Design review of a nanobody against a DUF1997 domain-containing protein

The surface that the nanobody covered on its target, a DUF1997 domain-containing protein from Cyanobacteriota, comprised an acidic loop and neighbouring strands bearing a tryptophan and several charged side chains. All structures described here, and all gains, losses and neutral effects, were computed rather than measured.

Target sequence: MKQDSAEYQTFEASDENYYPDVSFRQPESGSADAPEEVEPIWFQTHFEDSMEMYADAETVAKHLNNHKTWFCQCASPMKAEPIGENGYDLLIGRFGAFGYRVEARIGLELLPPDAEGCYLIQTIPVPDYTSPGYEVDFRSAMKLVEIPSQEFAADWPSAERAKLPPAITSATWKLDLAVGVCFPKFIRSMSQPLIEKTGDALLEKIIKQVNRRLTYKTQLVFHESLGIPFPKNPKKH

Starting nanobody: EVQLVESGGGVVQPGGSLRLSCVASRIDVSQSAMAWYRQTPGNQRDWLATIFRSGGLLYADSVKGRFTVSRDNAKNTVYLQMNSLRPEDTALYYCRDLREKYWGQGTLVTVSS

Predicted complex (target, then binder):
Amino acid sequence: MKQDSAEYQTFEASDENYYPDVSFRQPESGSADAPEEVEPIWFQTHFEDSMEMYADAETVAKHLNNHKTWFCQCASPMKAEPIGENGYDLLIGRFGAFGYRVEARIGLELLPPDAEGCYLIQTIPVPDYTSPGYEVDFRSAMKLVEIPSQEFAADWPSAERAKLPPAITSATWKLDLAVGVCFPKFIRSMSQPLIEKTGDALLEKIIKQVNRRLTYKTQLVFHESLGIPFPKNPKKH
Amino acid sequence: EVQLVESGGGVVQPGGSLRLSCVASRIDVSQSAMAWYRQTPGNQRDWLATIFRSGGLLYADSVKGRFTVSRDNAKNTVYLQMNSLRPEDTALYYCRDLREKYWGQGTLVTVSS
């Protein structure tokens, strides 16, 4: 089975993985060149997804509310450091194309659930950091829905269904992501349609991959940390 | 649906100043990237300035040093302060919510002696 994503390196912990034949550096104080101020090119995605937790909603909520116990572990290999009470400084990774590379770093705020039980996650500024020529605007709203296990697993093999508690919880979210990029002059001298097509496809692939990994890790950490059986889900296709 | 209403346009002499406002509904300007554009007859819209959600600012070379973008989160409003106006700044001015990609209706600025 051959990987088809050799064109980018995401979530790698090594900070030495730059494109060495291109002298890309973030602007420093006293640098001769200011960042290019051009109209940003925006890429957007919006989708819904869900993850199942094999416990009642109260148990799931108690775990999720205590994000300090699971967020950094679930974010790995992305490096995450706490910011204040509900925030994290998150190094998403290094991304490159056309000999241009950027290190994507954002703040995320995991708000406590509101009175209706809705969990909001959104981007916030990272203290003492100004992103060089990009902006990430992420918003997510999640709710917990309790489902009878007989309804949820009606088409499961009986051996696997027997491992479920009487009710399970589906965490369902809507996610909105916008990423704006100010491309430097050497990139802008290339074909604009090629830049947009390639950048859009790369960002979409990255976002989908991150979402899938975070979903799986969140489920794994939840079930392992609470000692709850996590039987195989036959609904994967 | 998102609505953006520009105002503050008018007639001003060269060297004068105007402050444009963009009042938003159904979006939170503190949580969105907002931008200003202008258009003269027969031409494409020109980008002027962007204020990122983070508060970061970008300006086109043609207006840098003369125009300042800001926002007032309590009024859900984005501003464009225009100083040292020139006849070539005569245009229909628009604000835009880059997250929703909607345009406002525009406000006319005329700079003439």

Numbering runs sequentially along each chain, without an antibody scheme. At the start, the binder's framework residues Y37, W47 and K64 met the target loop at E37, V38 and E39. Binder A33, F52 and L98 gathered around target W42, while CDR2 reached target T123, E135 and D137. Each candidate was built from, and compared with, the best design so far, called the template.

Predicted binding after R96→V + L98→E deteriorated sharply. In CDR3, R96 had grazed target E39 and L98 had rested on target W42; the candidate had no reliable pose. Removing a positive charge and adding a negative one may have suited this acidic surface poorly, but neither substitution was tested alone.

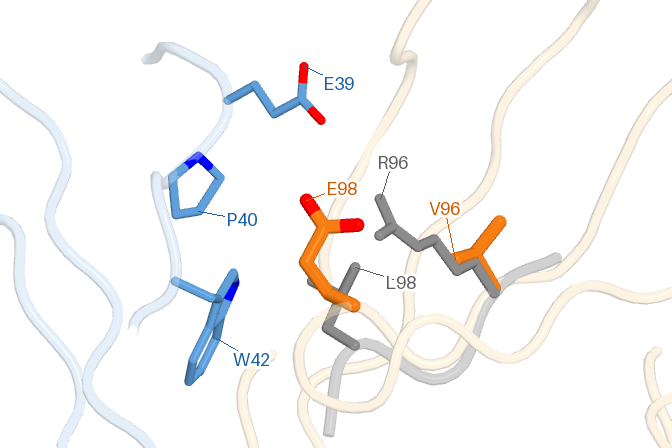
R96→V + L98→E laid onto the template's pose, with old side chains gray, new ones orange and target E39, P40 and W42 blue. Throughout, dashed lines are the polar contacts of just the one model drawn; the description keeps to bonds found in a majority of the models.

When L58→N + L98→R went into the binder, predicted affinity rose. In CDR2, N58 kept leucine's contact with target E37 and exchanged packing on P40 for a hydrogen bond to the V38 backbone. Binder R98 stayed against target W42 and added a salt bridge to D137. Either new polar contact could have helped, and both substitutions entered the template.

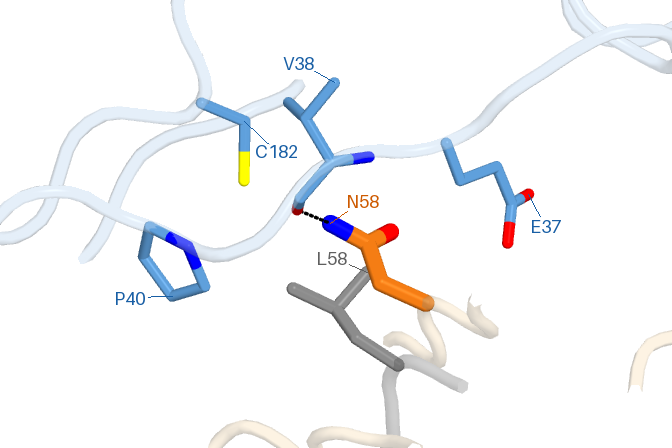
L58→N beside target E37, V38, P40 and C182.

The computed effect of T50→Y + R53→S was that binding stayed about the same. In CDR2, Y50 retained contact with target P40 and added packing and a hydrogen bond to W42. The shorter S53 lost arginine's contacts with target T123 and V136 but gained a hydrogen bond to E135. Gains and losses may have cancelled, and neither substitution was kept.

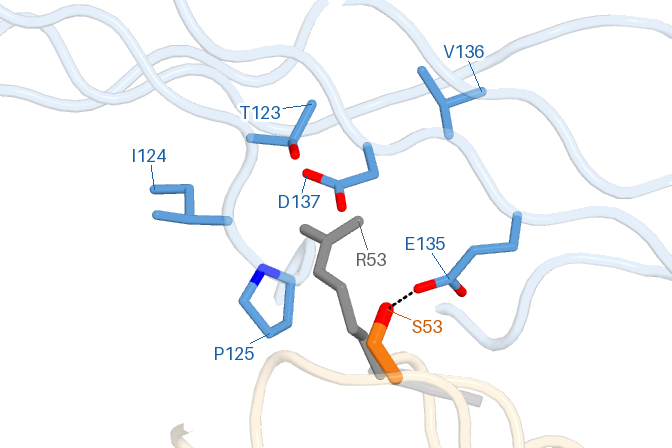
R53→S with target T123, E135, V136 and D137.

With N58→A, modelled binding deteriorated against the template. Alanine could not hydrogen-bond to the target's V38 backbone and only brushed E37. This suggested that the asparagine amide was useful in holding the target loop.

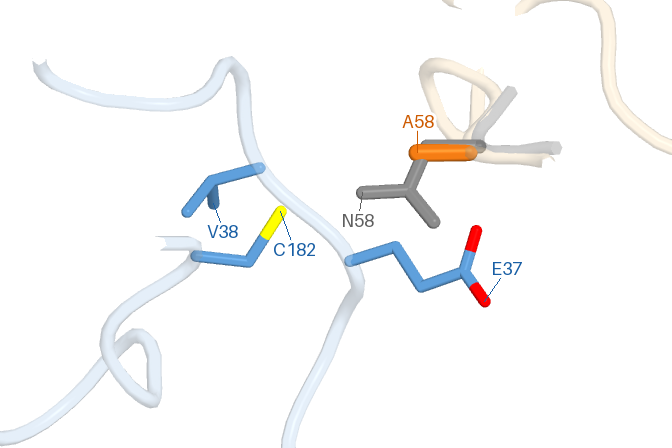
N58→A near target E37, V38 and C182.

The Q31→D candidate had far lower predicted affinity and could not be placed with confidence. Q31, in CDR1, had bonded to target R139 through its backbone, which aspartate could also have done. An acid might even have been expected to suit that neighbour, so the contacts did not explain the loss.

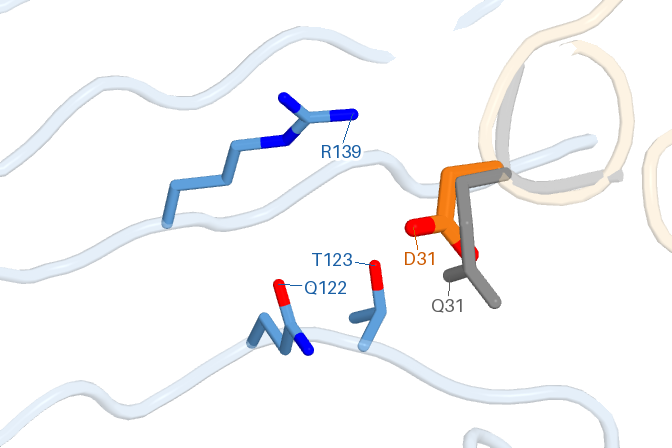
Q31→D laid onto the template's pose, with target Q122, T123 and R139.

Computed binding after Q31→R weakened. Arginine formed a hydrogen bond to target Q122, but lost the backbone bond to R139 and brought a like charge close to it. Repulsion may have contributed, although with both charges faring poorly, the broader inference was that this position preferred neutral glutamine.

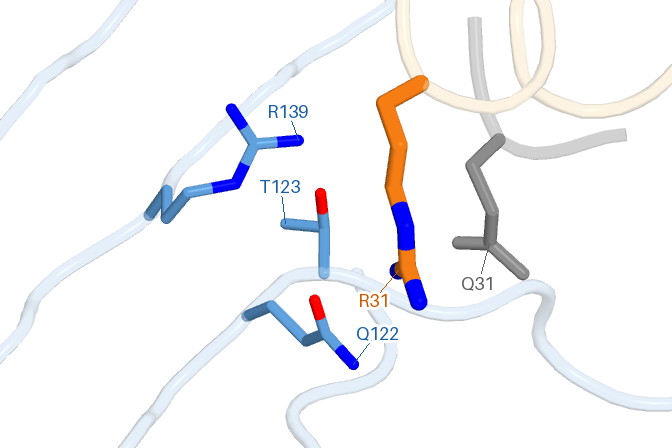
Q31→R alongside target Q122, T123 and R139.

When R98→P was introduced, expected affinity rose. Proline gave up the salt bridge to target D137 but stayed on W42, and the adjacent binder R99 gained packing against target W42 and Q44. The rigid ring may have set CDR3 in a favorable shape. P98 was carried forward.

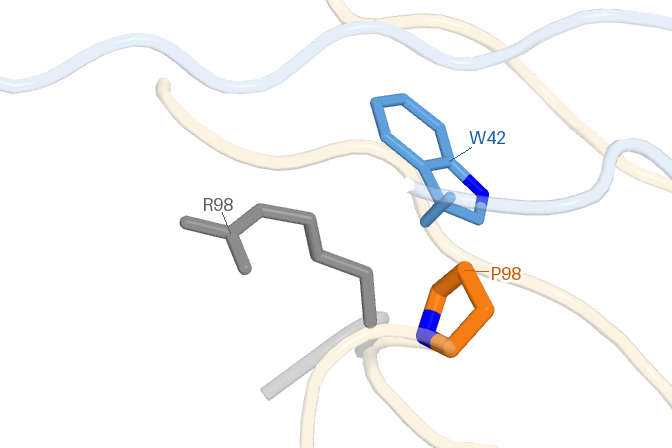
R98→P at target W42, with the old binder laid onto the new pose.

The predicted effect of G56→R was stronger binding. Glycine at this CDR2 position had made no steady contact, whereas arginine formed a salt bridge with target E135 and a hydrogen bond to the Y134 backbone. That reach apparently outweighed losses elsewhere, including the salt bridge from binder R53 to target D137. R56 joined the template.

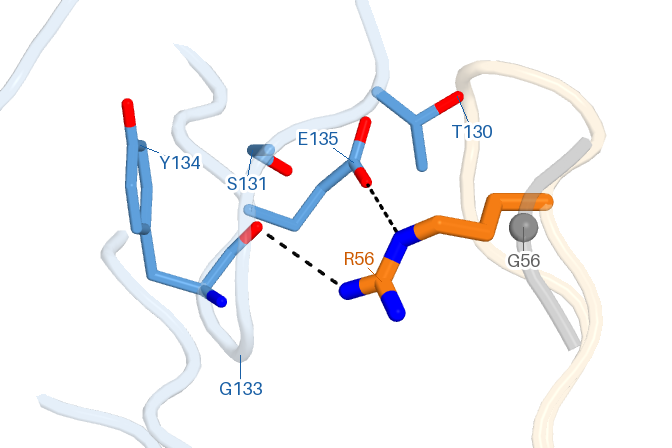
G56→R with target T130, S131, Y134 and E135.

With N58→T + P98→L, modelled binding fell far below the template's, and no dependable pose emerged. Threonine may have been too short to reproduce asparagine's bond to the target's V38 backbone, while leucine removed proline's constraint beside target W42. Leucine had occupied that position in the starting design, however, and the two effects could not be separated.

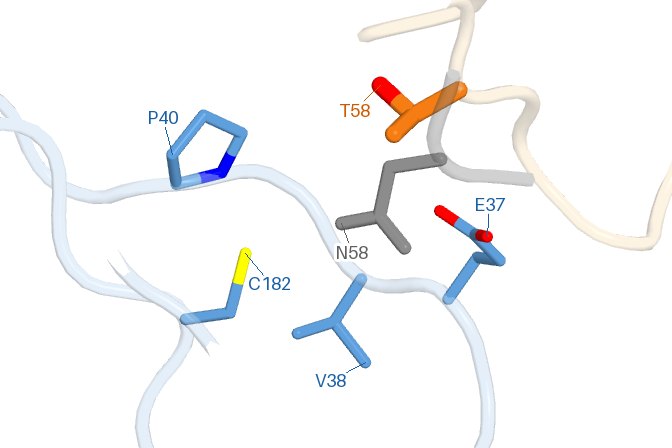
N58→T with target E37, V38, P40 and C182.

The P98→V candidate had much lower computed affinity. Valine still lay against target W42, while binder R99 lost its contact with that ring and bonded to the target's D137 backbone. These shifts hardly explained so large a drop, but they fitted the idea that proline supplied loop shape as well as a nonpolar surface.

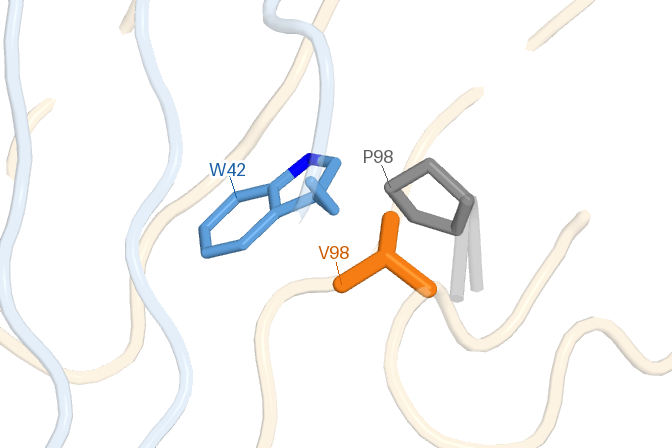
P98→V next to target W42.

Predicted binding after S32→R improved. Neither residue at this CDR1 position touched the target steadily, so any benefit was probably indirect, through loop conformation or longer-range attraction to an acidic surface. Elsewhere, binder R56 gained packing on target T130, and binder R99 left target W42 while gaining a hydrogen bond to Q44 and a salt bridge to D176. R32 was retained.

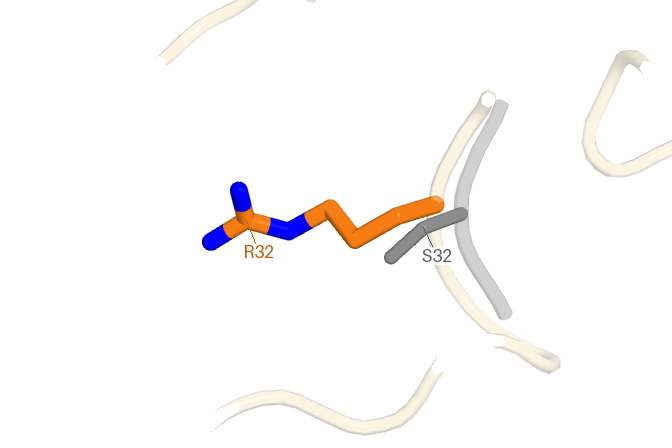
S32→R, with no target residue close enough to be drawn.

When R99→T was put into CDR3, expected affinity fell. Arginine had hydrogen-bonded to target Q44, lain against Q44 and A178, and paired with D176. Threonine replaced all of this with packing on target W42, presumably lacking the length and charge to span those strands.

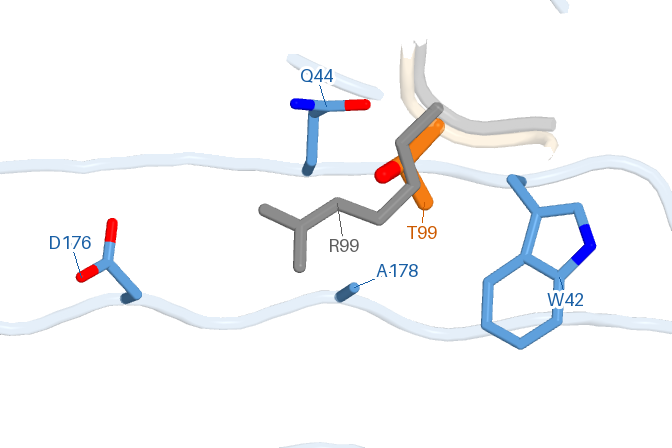
R99→T among target W42, Q44, D176 and A178.

The modelled effect of A33→F + F52→D was much weaker binding, with no trustworthy pose. A33 in CDR1 had sat against target W42, and F52 in CDR2 had covered target P40, W42 and E135. Crowding at the first position, or an acid replacing the aromatic ring beside target E135 at the second, could each have been responsible.

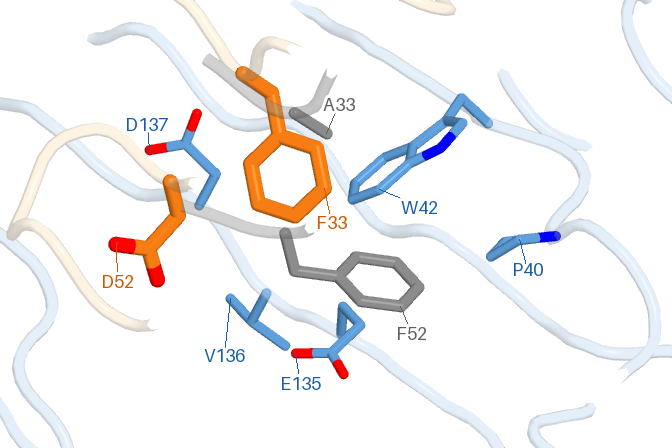
A33→F + F52→D with target P40, W42, E135 and D137.

With R56→S, predicted binding declined. In the template, arginine had lain along target T130, bonded to the S131 backbone and paired with E135. Serine only skimmed that glutamate, suggesting that a small polar group was insufficient here.

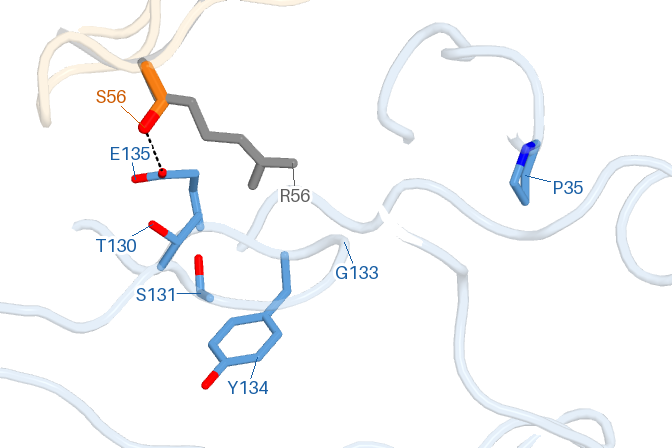
R56→S near target T130, S131 and E135.

The R56→L candidate had lower computed affinity. Leucine made marginal contact with target T130 and neither of arginine's polar interactions. Taken with glycine and serine, this implied that the position rewarded a long, positively charged hydrogen-bond donor, which bulk alone did not replace.

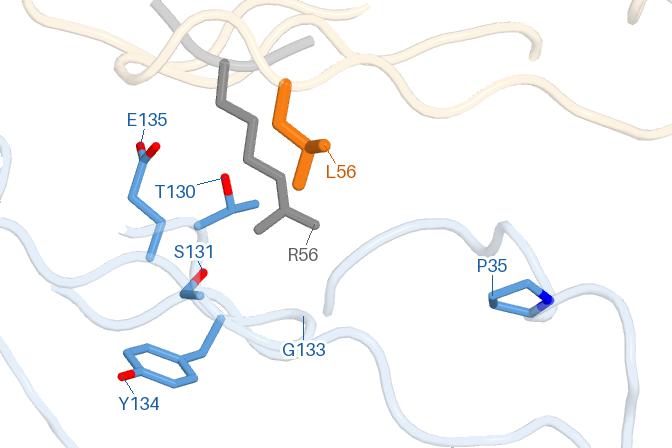
R56→L beside target T130, S131 and E135.

Modelled binding after S54→G deteriorated. Removing this CDR2 hydroxyl eliminated a hydrogen bond to target E135, and binder R53 and R56 lost their bonds to target Q122 and S131, respectively. Serine may therefore have both held the glutamate and steadied the binder loop.

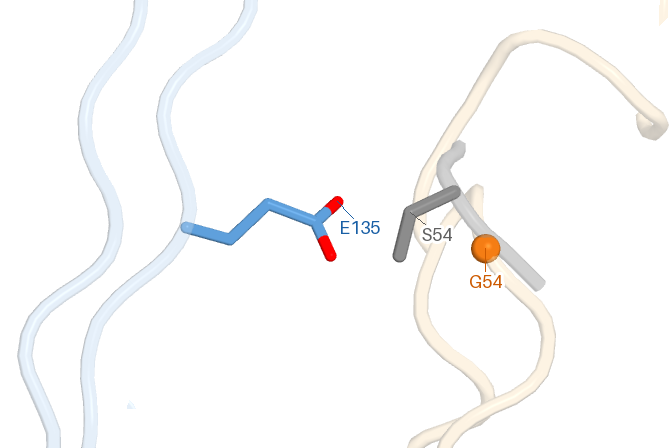
S54→G at target E135.

The best design overall carried S32→R + G56→R + L58→N + L98→P relative to the start. It was predicted to bind far better than the starting nanobody, and its interface was modelled with confidence.

Final nanobody: EVQLVESGGGVVQPGGSLRLSCVASRIDVSQRAMAWYRQTPGNQRDWLATIFRSGRLNYADSVKGRFTVSRDNAKNTVYLQMNSLRPEDTALYYCRDPREKYWGQGTLVTVSS

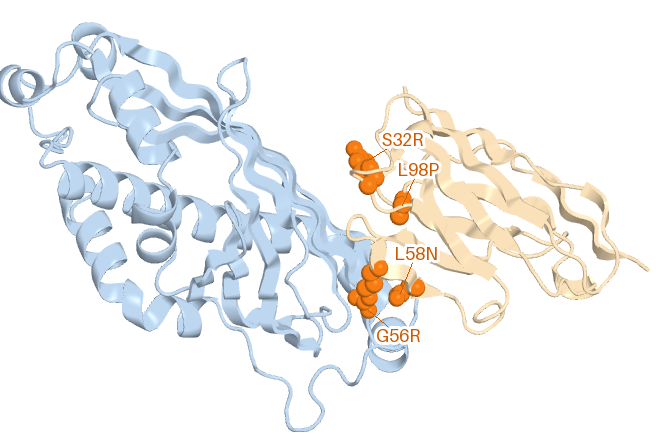
The final complex, with the target pale blue, the binder pale orange and side chains that differ from the start as orange spheres.

The predictions favored a nonpolar centre over target P40 and W42, supplied by binder A33, T50, F52 and P98. Proline at 98 outperformed both arginine and valine, whereas A33 and F52 were only changed together. Around that centre, they favored long, positive side chains reaching target acids: binder R56 to target E135, and binder R99 to target D176 and nearby Q44. Short polar side chains also mattered, with binder S54 bonding to target E135 and binder N58 to the target's V38 backbone, beside the unchanged framework contacts. In CDR1, the preference was for neutral glutamine at 31 and arginine at 32, the latter without steady contact.

The predictions argued against either charge at binder position 31, shorter uncharged residues at 56 or 99, and removal of the hydrogen-bonding groups at 54 or 58. Both candidates that placed an acid at a position facing target W42 also fared very poorly, although each carried a second substitution that could have shared the blame.